The target is the FKBP-type prolyl isomerase domain of trigger factor from Neisseria meningitidis serogroup B. Its site is a patch of strands and loops, with one helix contributing, that is rich in aromatic side chains.

Target sequence: GDRVIIDFEGKIDGEPFAGGASKNYAFVLGASQMLPEFEAGVVGMKAGESKDVTVNFPEDYHGKDVAGKTAVFTITLNNVSEATLP

Starting binder, a 75-residue helical miniprotein: SNYDWMTPEQQKAFEEVLELLEEYKEEFKKASPEELKKLTDKFLEDLKKESAAAYTFVFMNFPVLIKEIEKIRNQ

Predicted starting complex, target first:
Amino acid sequence: GDRVIIDFEGKIDGEPFAGGASKNYAFVLGASQMLPEFEAGVVGMKAGESKDVTVNFPEDYHGKDVAGKTAVFTITLNNVSEATLP
Amino acid sequence: SNYDWMTPEQQKAFEEVLELLEEYKEEFKKASPEELKKLTDKFLEDLKKESAAAYTFVFMNFPVLIKEIEKIRNQ
């Protein structure tokens, strides 16, 4: 899958939460991420695009402050490159 | 395993996770299944205090943390 570089900021009821924000964050699409709705939201984005993605955290998610809650992540796609995991 | 896709900042964050895991190593080895949940929660709280970047990394890549803990417990 492609390697993407993103900025993201997640909010629950309009409030930021720990672990929910980063800049210039890399990951590889299709590489077994814990947040499938987040990854699905990035698929098909174009470089330079910003988008709001809704994520429903499982009730058993690590981090009691987010478990079972719905966050809205604002994601900006900074870069896409061709990469394949080993 | 090599994570070539990581930025230098993410590589540093992952190293910080591993450093704190080394401090917890004996506790994770000894933990019962019931104790493991509480221990992992304690580890995450300590990590959050020590490094926001490391906490964000495992928050977004939780399976990576679980695999590292399992490696410790299965040695």

All structures and binding outcomes here are computed rather than measured. Each variant is compared with the working design, the best one so far, and its replacements are carried forward only where stated. Replacements are always in the binder.

## Variant 1: positions 14 and 66

Q: Neither Phe14 nor Ile66 keeps contact with the target. What is the predicted effect of Phe14→Leu/Ile66→Lys?

A: Neutral: predicted binding is essentially unaltered. The new side chains, in helices 1 and 4, also stay clear of the target, which probably explains the result.

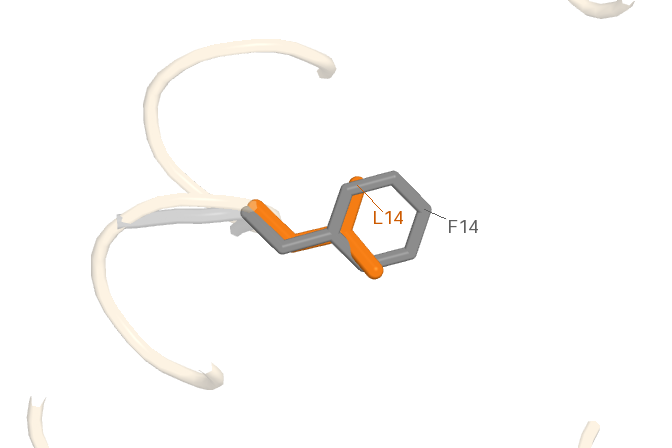
Phe14→Leu, with the old side chain gray and the new one orange; target residues, blue in these close-ups, are too distant to appear. The close-ups each come from a single predicted structure, whose polar contacts are dashed; the text goes by what most predictions agree on, which may be fewer bonds.

## Variant 2: position 10

Q: Gln10, in helix 1, lies against target Tyr25 and Ala26 and hydrogen-bonds to the Ala26 backbone. Claim: Gln10→Arg makes a better predicted binder. Agree or disagree?

A: Disagree; predicted binding is far worse. The complex cannot be modelled reliably, so the new contacts are unknown. A long, charged side chain may fit poorly against this strand.

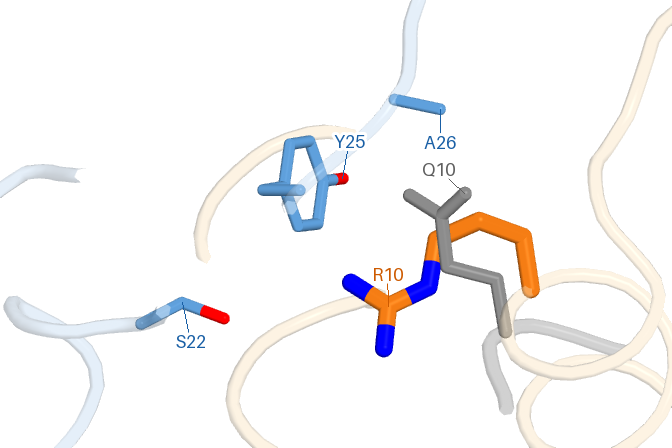
Gln10→Arg beside target Ser22, Tyr25 and Ala26.

## Variant 3: position 63

Q: Pro63, in helix 4, has no lasting target contact. Would Pro63→Asn be expected to bind better or worse than the working design?

A: Neither; the prediction is about the same. Asparagine only grazes target Ala31 and Met34, apparently too lightly to matter.

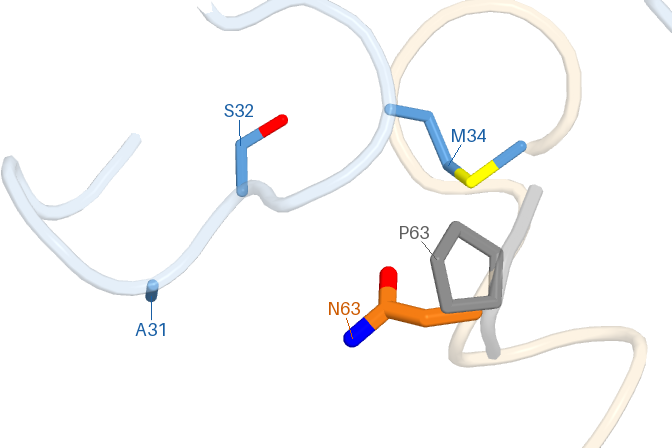
Pro63→Asn with target Ala31, Ser32 and Met34.

## Variant 4: position 4

Q: Asp4 sits in the opening loop, off the interface. Characterise the predicted effect of Asp4→Ser.

A: Neutral: modelled binding hardly changes. Serine does not engage the target either, so the lost negative charge seems unimportant.

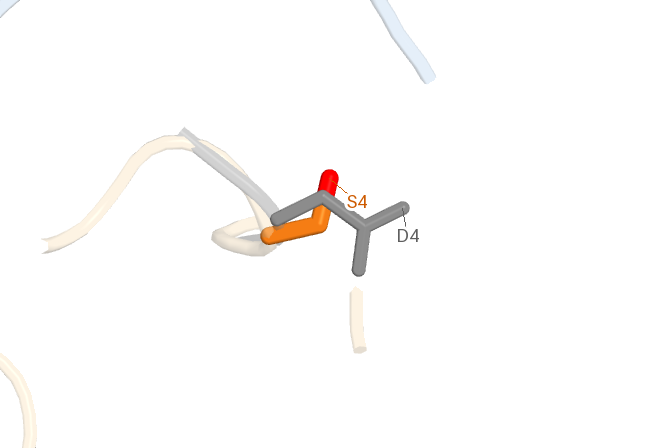
Asp4→Ser, with no target residue near enough to draw.

## Variant 5: positions 5 and 62

Q: Trp5 covers target Ala26, Phe27 and Val28, and its backbone hydrogen-bonds to target Arg3. Phe62, in helix 4, rests on target Met34 and His62. Claim: Trp5→Phe/Phe62→Tyr improves predicted binding. Agree or disagree?

A: Disagree; it is predicted to be about equal. Phe5 keeps the tryptophan's contacts and also leans on Arg3, while Tyr62 retains His62 but loses Met34. Binder Asp41 gains a salt bridge to target Lys64. Exchanging rings for rings seems to preserve the overall fit.

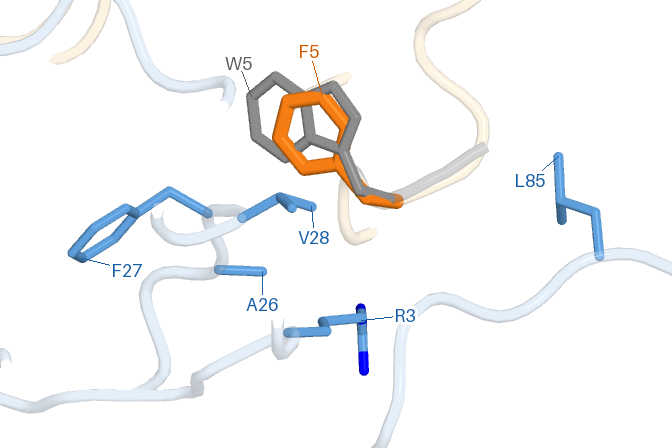
Trp5→Phe with target Arg3, Ala26, Phe27 and Val28.

## Variant 6: position 50

Q: Glu50, in helix 2, makes no sustained target contact. Is Glu50→Gln predicted to bind better or worse?

A: Neither; the two come out about level. Glutamine is similar in shape and likewise out of contact, so removing the charge probably leaves the interface undisturbed.

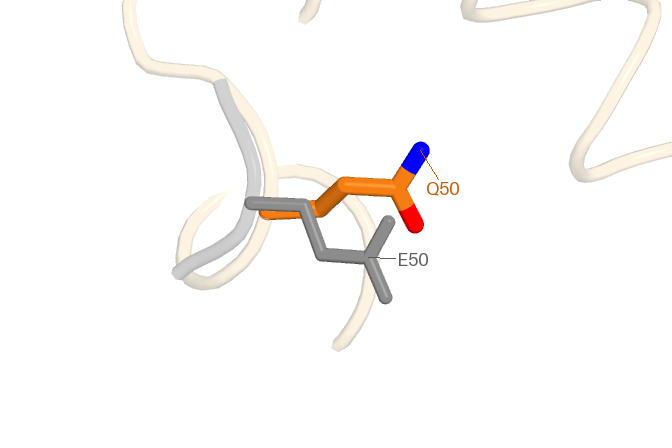
Glu50→Gln, with no target residue in range.

## Variant 7: positions 55 and 59

Q: In helix 3, Tyr55 lies over target Ala18 and Gly19. Phe59 nestles among target Phe17, Gly19, Phe57, Tyr61 and Val66, with backbone hydrogen bonds to Tyr61 and His62. What is the predicted effect of Tyr55→Phe/Phe59→Asn?

A: Unfavourable: predicted binding suffers. Phe55 keeps the tyrosine's contacts. Asn59 hydrogen-bonds to the Gly19 backbone and retains the backbone bond to Tyr61, but the ring's packing is gone. That loss is the likelier cause, though the replacements are not tested separately.

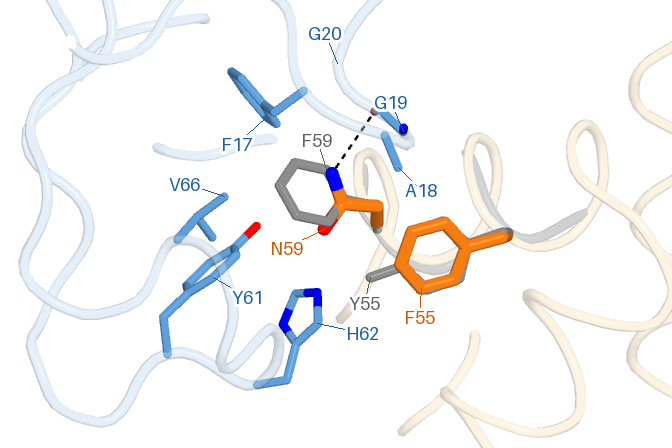
Tyr55→Phe/Phe59→Asn with target Phe17, Ala18, Gly19, Tyr61 and Val66.

## Variant 8: positions 5 and 10

Q: Trp5 and Gln10 together cover the target strand from Tyr25 to Val28. Claim: Trp5→Glu/Gln10→Met is a better predicted binder. Agree or disagree?

A: Disagree; the prediction is about equal. Glu5 keeps only the backbone bond to target Arg3, and Met10 touches Tyr25 and Ala26 without a hydrogen bond. New contacts may compensate: binder Thr7 meets target Ile5, and both Thr7 and binder Glu9 hydrogen-bond to target Asn24.

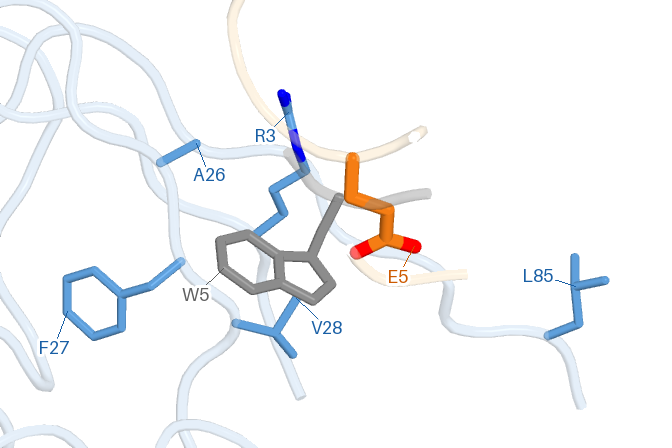
Trp5→Glu with target Arg3, Ala26, Phe27 and Val28.

## Variant 9: positions 2 and 53

Q: Asn2 just brushes target Pro86, and Ala53, in helix 3, has no regular target partner. Would Asn2→Leu/Ala53→Glu be expected to bind better or worse?

A: Neither; modelled binding stays about the same. Neither new residue holds a target contact, and the faint touch on Pro86 appears dispensable.

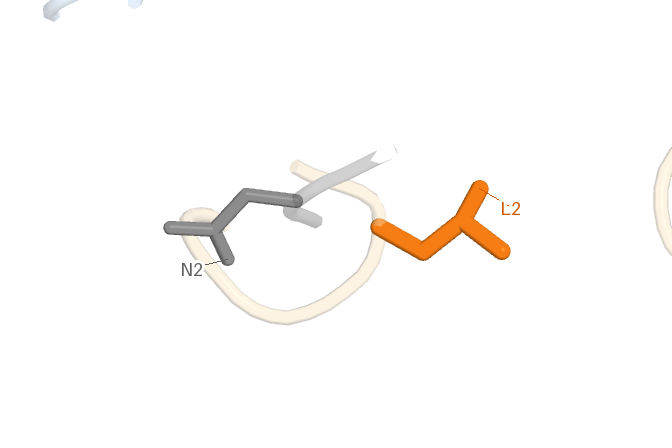
Asn2→Leu, with no target residue close enough to show.

## Variant 10: positions 2 and 62

Q: Asn2 is at the fringe near target Pro86, while Phe62 meets target Met34 and His62. Characterise the predicted effect of Asn2→Pro/Phe62→Tyr.

A: Neutral: predicted binding is much as before. Pro2 is out of contact, and Tyr62 again keeps only His62. The ring's contact with Met34 may therefore be worth little.

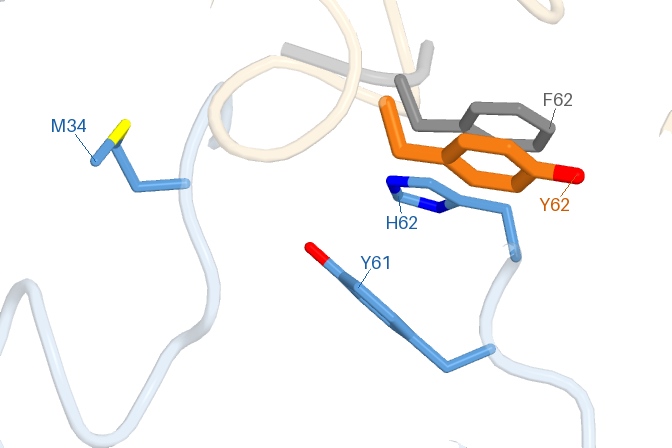
Phe62→Tyr with target Met34, Tyr61 and His62.

## Variant 11: position 56

Q: Thr56, in helix 3, sits against target Gly19. Claim: Thr56→Leu strengthens predicted binding. Agree or disagree?

A: Disagree; it is predicted to bind worse. Leucine reaches target Ser22 and Tyr25 as well as Gly19, but binder Lys48 loses target Ala18. Glycine lets a helix approach closely, and a larger side chain may spoil that fit despite touching more residues.

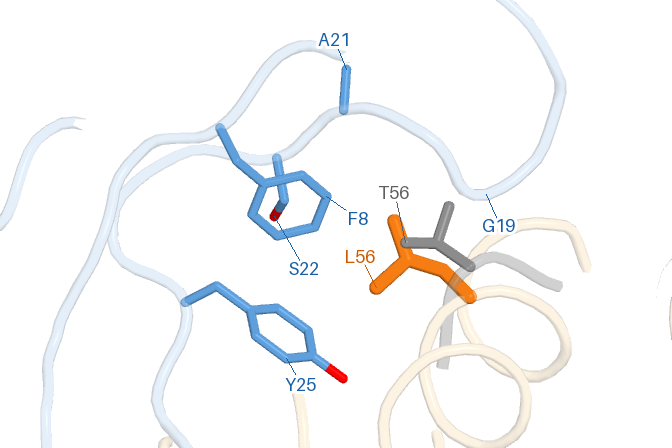
Thr56→Leu with target Gly19, Ser22 and Tyr25.

## Variant 12: position 62

Q: The ring of Phe62 contacts target Met34 and His62. Is Phe62→Thr predicted to bind better or worse?

A: Better, according to the prediction, and it becomes the working design. Threonine only skims target Gln33, Tyr61 and His62, but the interface rearranges. Binder Phe57 now lies against target Tyr25 and bonds to it through its own backbone, and binder Trp5 reaches Gln33. The binder's Gln10, Lys48 and Phe59 lose target Tyr25, Ala18 and Phe57, respectively. Removing a bulky ring, which tyrosine did not do, may let the binder settle more comfortably.

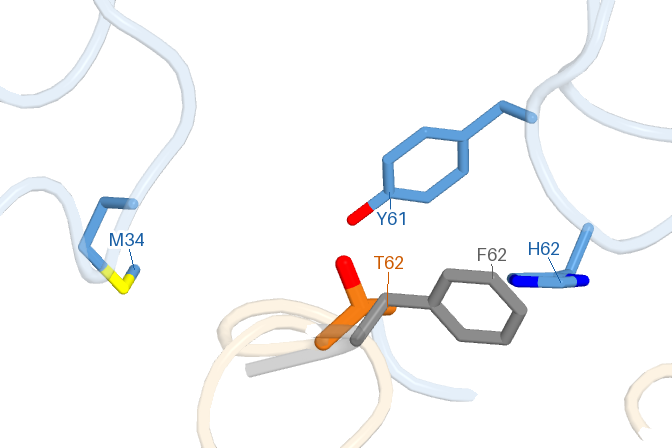
Phe62→Thr with target Met34, Tyr61 and His62.

## Variant 13: position 60

Q: Met60, in helix 3, now reaches into a pocket of target Phe8, Met34, Phe38 and Phe73. What is the predicted effect of Met60→Ile?

A: Strongly unfavourable: predicted binding falls sharply. Isoleucine touches Phe8, Tyr25 and Met34 but misses Phe38 and Phe73, and binder Phe57 loses its hold on Tyr25. The pocket probably needs methionine's length and flexibility, which a shorter, branched side chain lacks.

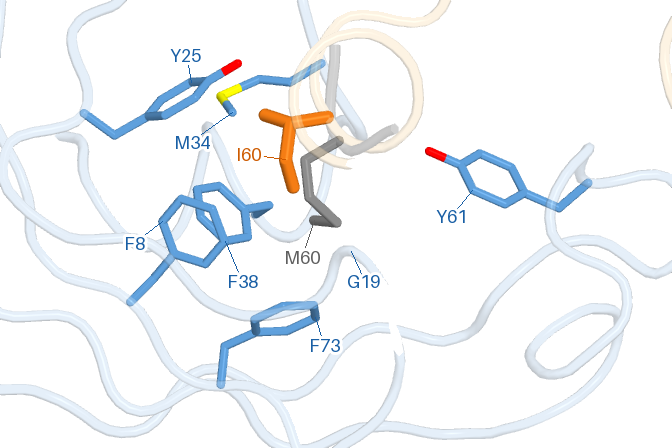
Met60→Ile with target Phe8, Tyr25, Met34, Phe38 and Phe73.

## Variant 14: positions 37 and 59

Q: Lys37, in helix 2, rests against target Asp60, and Phe59 against target Phe17, Gly19, Tyr61 and Val66. Claim: Lys37→Met/Phe59→Gln is a better predicted binder. Agree or disagree?

A: Disagree; predicted binding is worse. Met37 leaves the target. Gln59 hydrogen-bonds to the Ala18 and Gly19 backbone but no longer packs against Phe17 or Tyr61. Binder Glu45 also comes near the like-charged target Asp65. Polar bonds again seem a poor substitute for the ring, although losing the lysine may contribute.

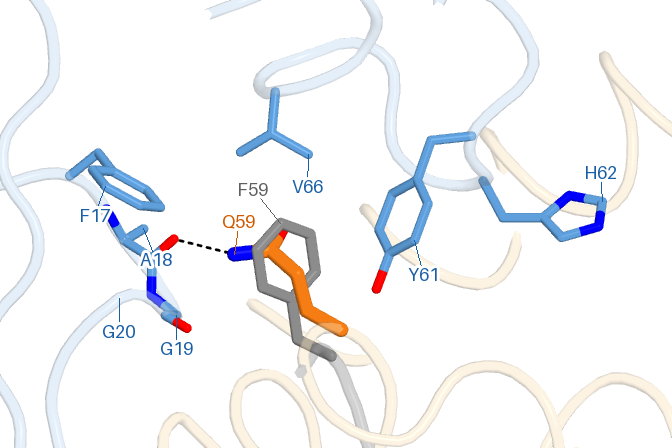
Phe59→Gln with target Phe17, Ala18, Gly19, Tyr61 and Val66.

## Variant 15: position 56

Q: Thr56 still touches target Gly19. With Thr62 now in the binder, would Thr56→Leu be expected to bind better or worse?

A: Far worse in the prediction. Leucine contacts target Phe8, Gly19 and Tyr25, while binder Phe57 loses Tyr25 and binder Met60 loses target Phe73. The added bulk seems to dislodge its neighbours on helix 3.

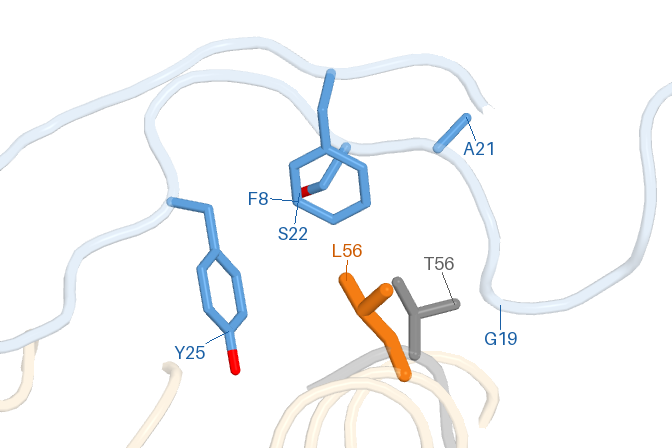
Thr56→Leu with target Phe8, Gly19 and Tyr25.

## Variant 16: positions 11 and 57

Q: Gln11, in helix 1, has no lasting target contact. Binder Phe57, in helix 3, meets target Tyr25 with both ring and backbone. Characterise the predicted effect of Gln11→Arg/Phe57→Leu.

A: Favourable: predicted binding improves, and both replacements join the working design. Arg11 stays off the target. Leu57 keeps the backbone hydrogen bond but gives up the packing, and binder Asn61 gains a hydrogen bond to target Gln33. The smaller side chain may ease the fit, but neither replacement can be credited alone.

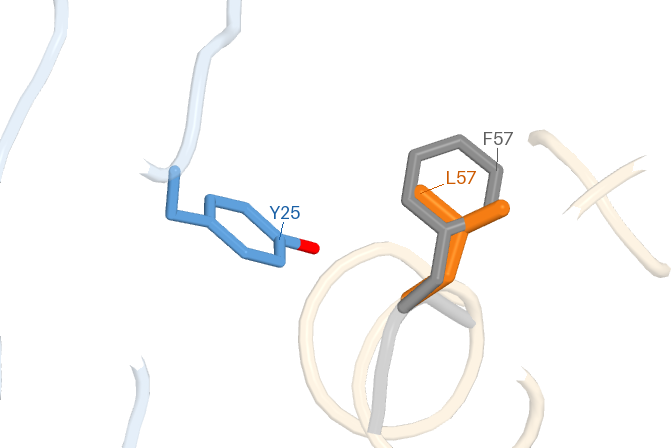
Phe57→Leu beside target Tyr25.

## Variant 17: position 55

Q: Tyr55 covers target Ala18 and Gly19. Claim: Tyr55→Trp improves predicted binding. Agree or disagree?

A: Disagree; it is predicted to bind far worse. Tryptophan keeps both contacts and adds a hydrogen bond to the Ala18 backbone, so the contacts do not explain the drop. The larger ring may simply be hard to accommodate.

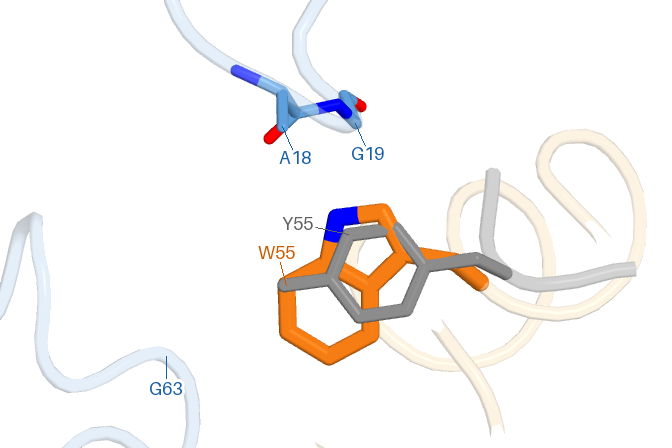
Tyr55→Trp with target Ala18, Gly19 and Gly63.

## Variant 18: positions 57 and 59

Q: The backbone of Leu57 bonds to target Tyr25, and Phe59 sits among target Phe17, Gly19, Tyr61 and Val66. Is Leu57→Phe/Phe59→Val predicted to bind better or worse?

A: Much worse, as modelled. Binder Phe57 only grazes Tyr25, and Val59 retains just its backbone bond to Tyr61. Binder Asn61 loses its bond to target Gln33, while target Asp65 gains a salt bridge with binder Lys48 but lies near binder Glu45. Valine is hydrophobic yet probably too small to replace the ring; the reversal at 57 may add to the cost.

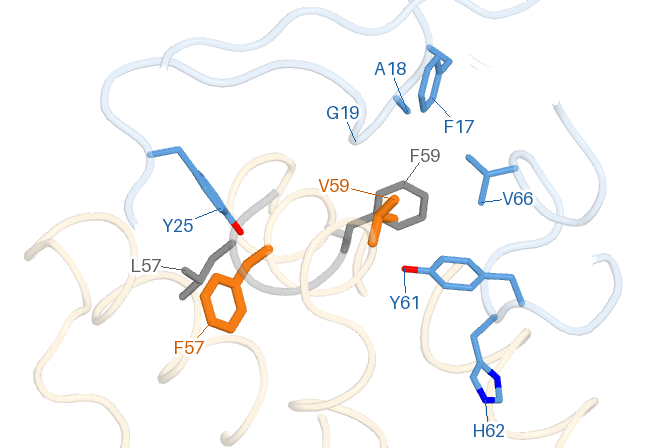
Leu57→Phe/Phe59→Val with target Phe17, Gly19, Tyr25, Tyr61 and Val66.

## Variant 19: position 6

Q: Met6, in the opening loop, makes slight contact with target Arg3. What is the predicted effect of Met6→Gln?

A: Strongly unfavourable: predicted binding suffers badly. Glutamine brushes Arg3 just as lightly, and distant binder Met60 loses contact with target Phe57. These small changes do not account for the result, though methionine might help hold the loop in shape.

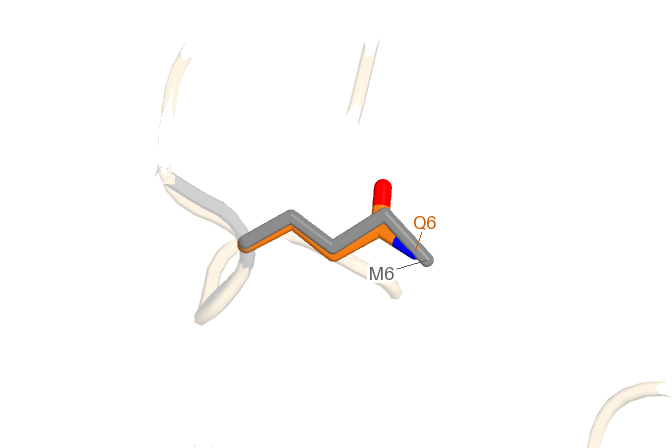
Met6→Gln, with no target residue near enough to draw.

## What this target wants

The best design carries Gln11→Arg/Phe57→Leu/Phe62→Thr. It is predicted to bind far better than the start, with a confidently modelled interface.

Final sequence: SNYDWMTPEQRKAFEEVLELLEEYKEEFKKASPEELKKLTDKFLEDLKKESAAAYTLVFMNTPVLIKEIEKIRNQ

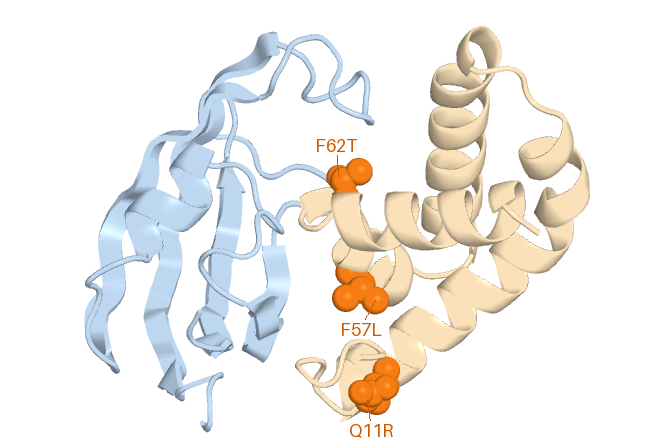
The whole final complex, with the target pale blue, the binder pale orange and the side chains that differ from the start as orange spheres.

The predictions favour an interface centred on binder helix 3. Position 60 wants a long, flexible hydrophobic side chain, with methionine reaching target Phe8, Met34, Phe38, Phe57 and Phe73. Position 59 appears to want an aromatic ring against target Phe17, Gly19, Tyr61 and Val66: every variant removing it fares worse, though each carries a second replacement. Over the target's Ala18 and Gly19, tyrosine suits position 55 and compact threonine suits 56.

Nearby, less bulk is favoured. Threonine at binder position 62 hydrogen-bonds to target Tyr61 in the final model, and Leu57, introduced with Arg11, offers its backbone to target Tyr25. Binder Asn61 bonds to target Tyr25 and Gln33, while helix 2 surrounds target His62. Binder Trp5 and Gln10 cover the strand around target Ala26 and tolerate some replacements.

The predictions argue against added bulk at binder positions 55 and 56, small or polar residues at 59, isoleucine at 60, arginine at 10 and glutamine at 6. Most changes away from the interface make little predicted difference, and extra contacts alone do not ensure a better predicted fit.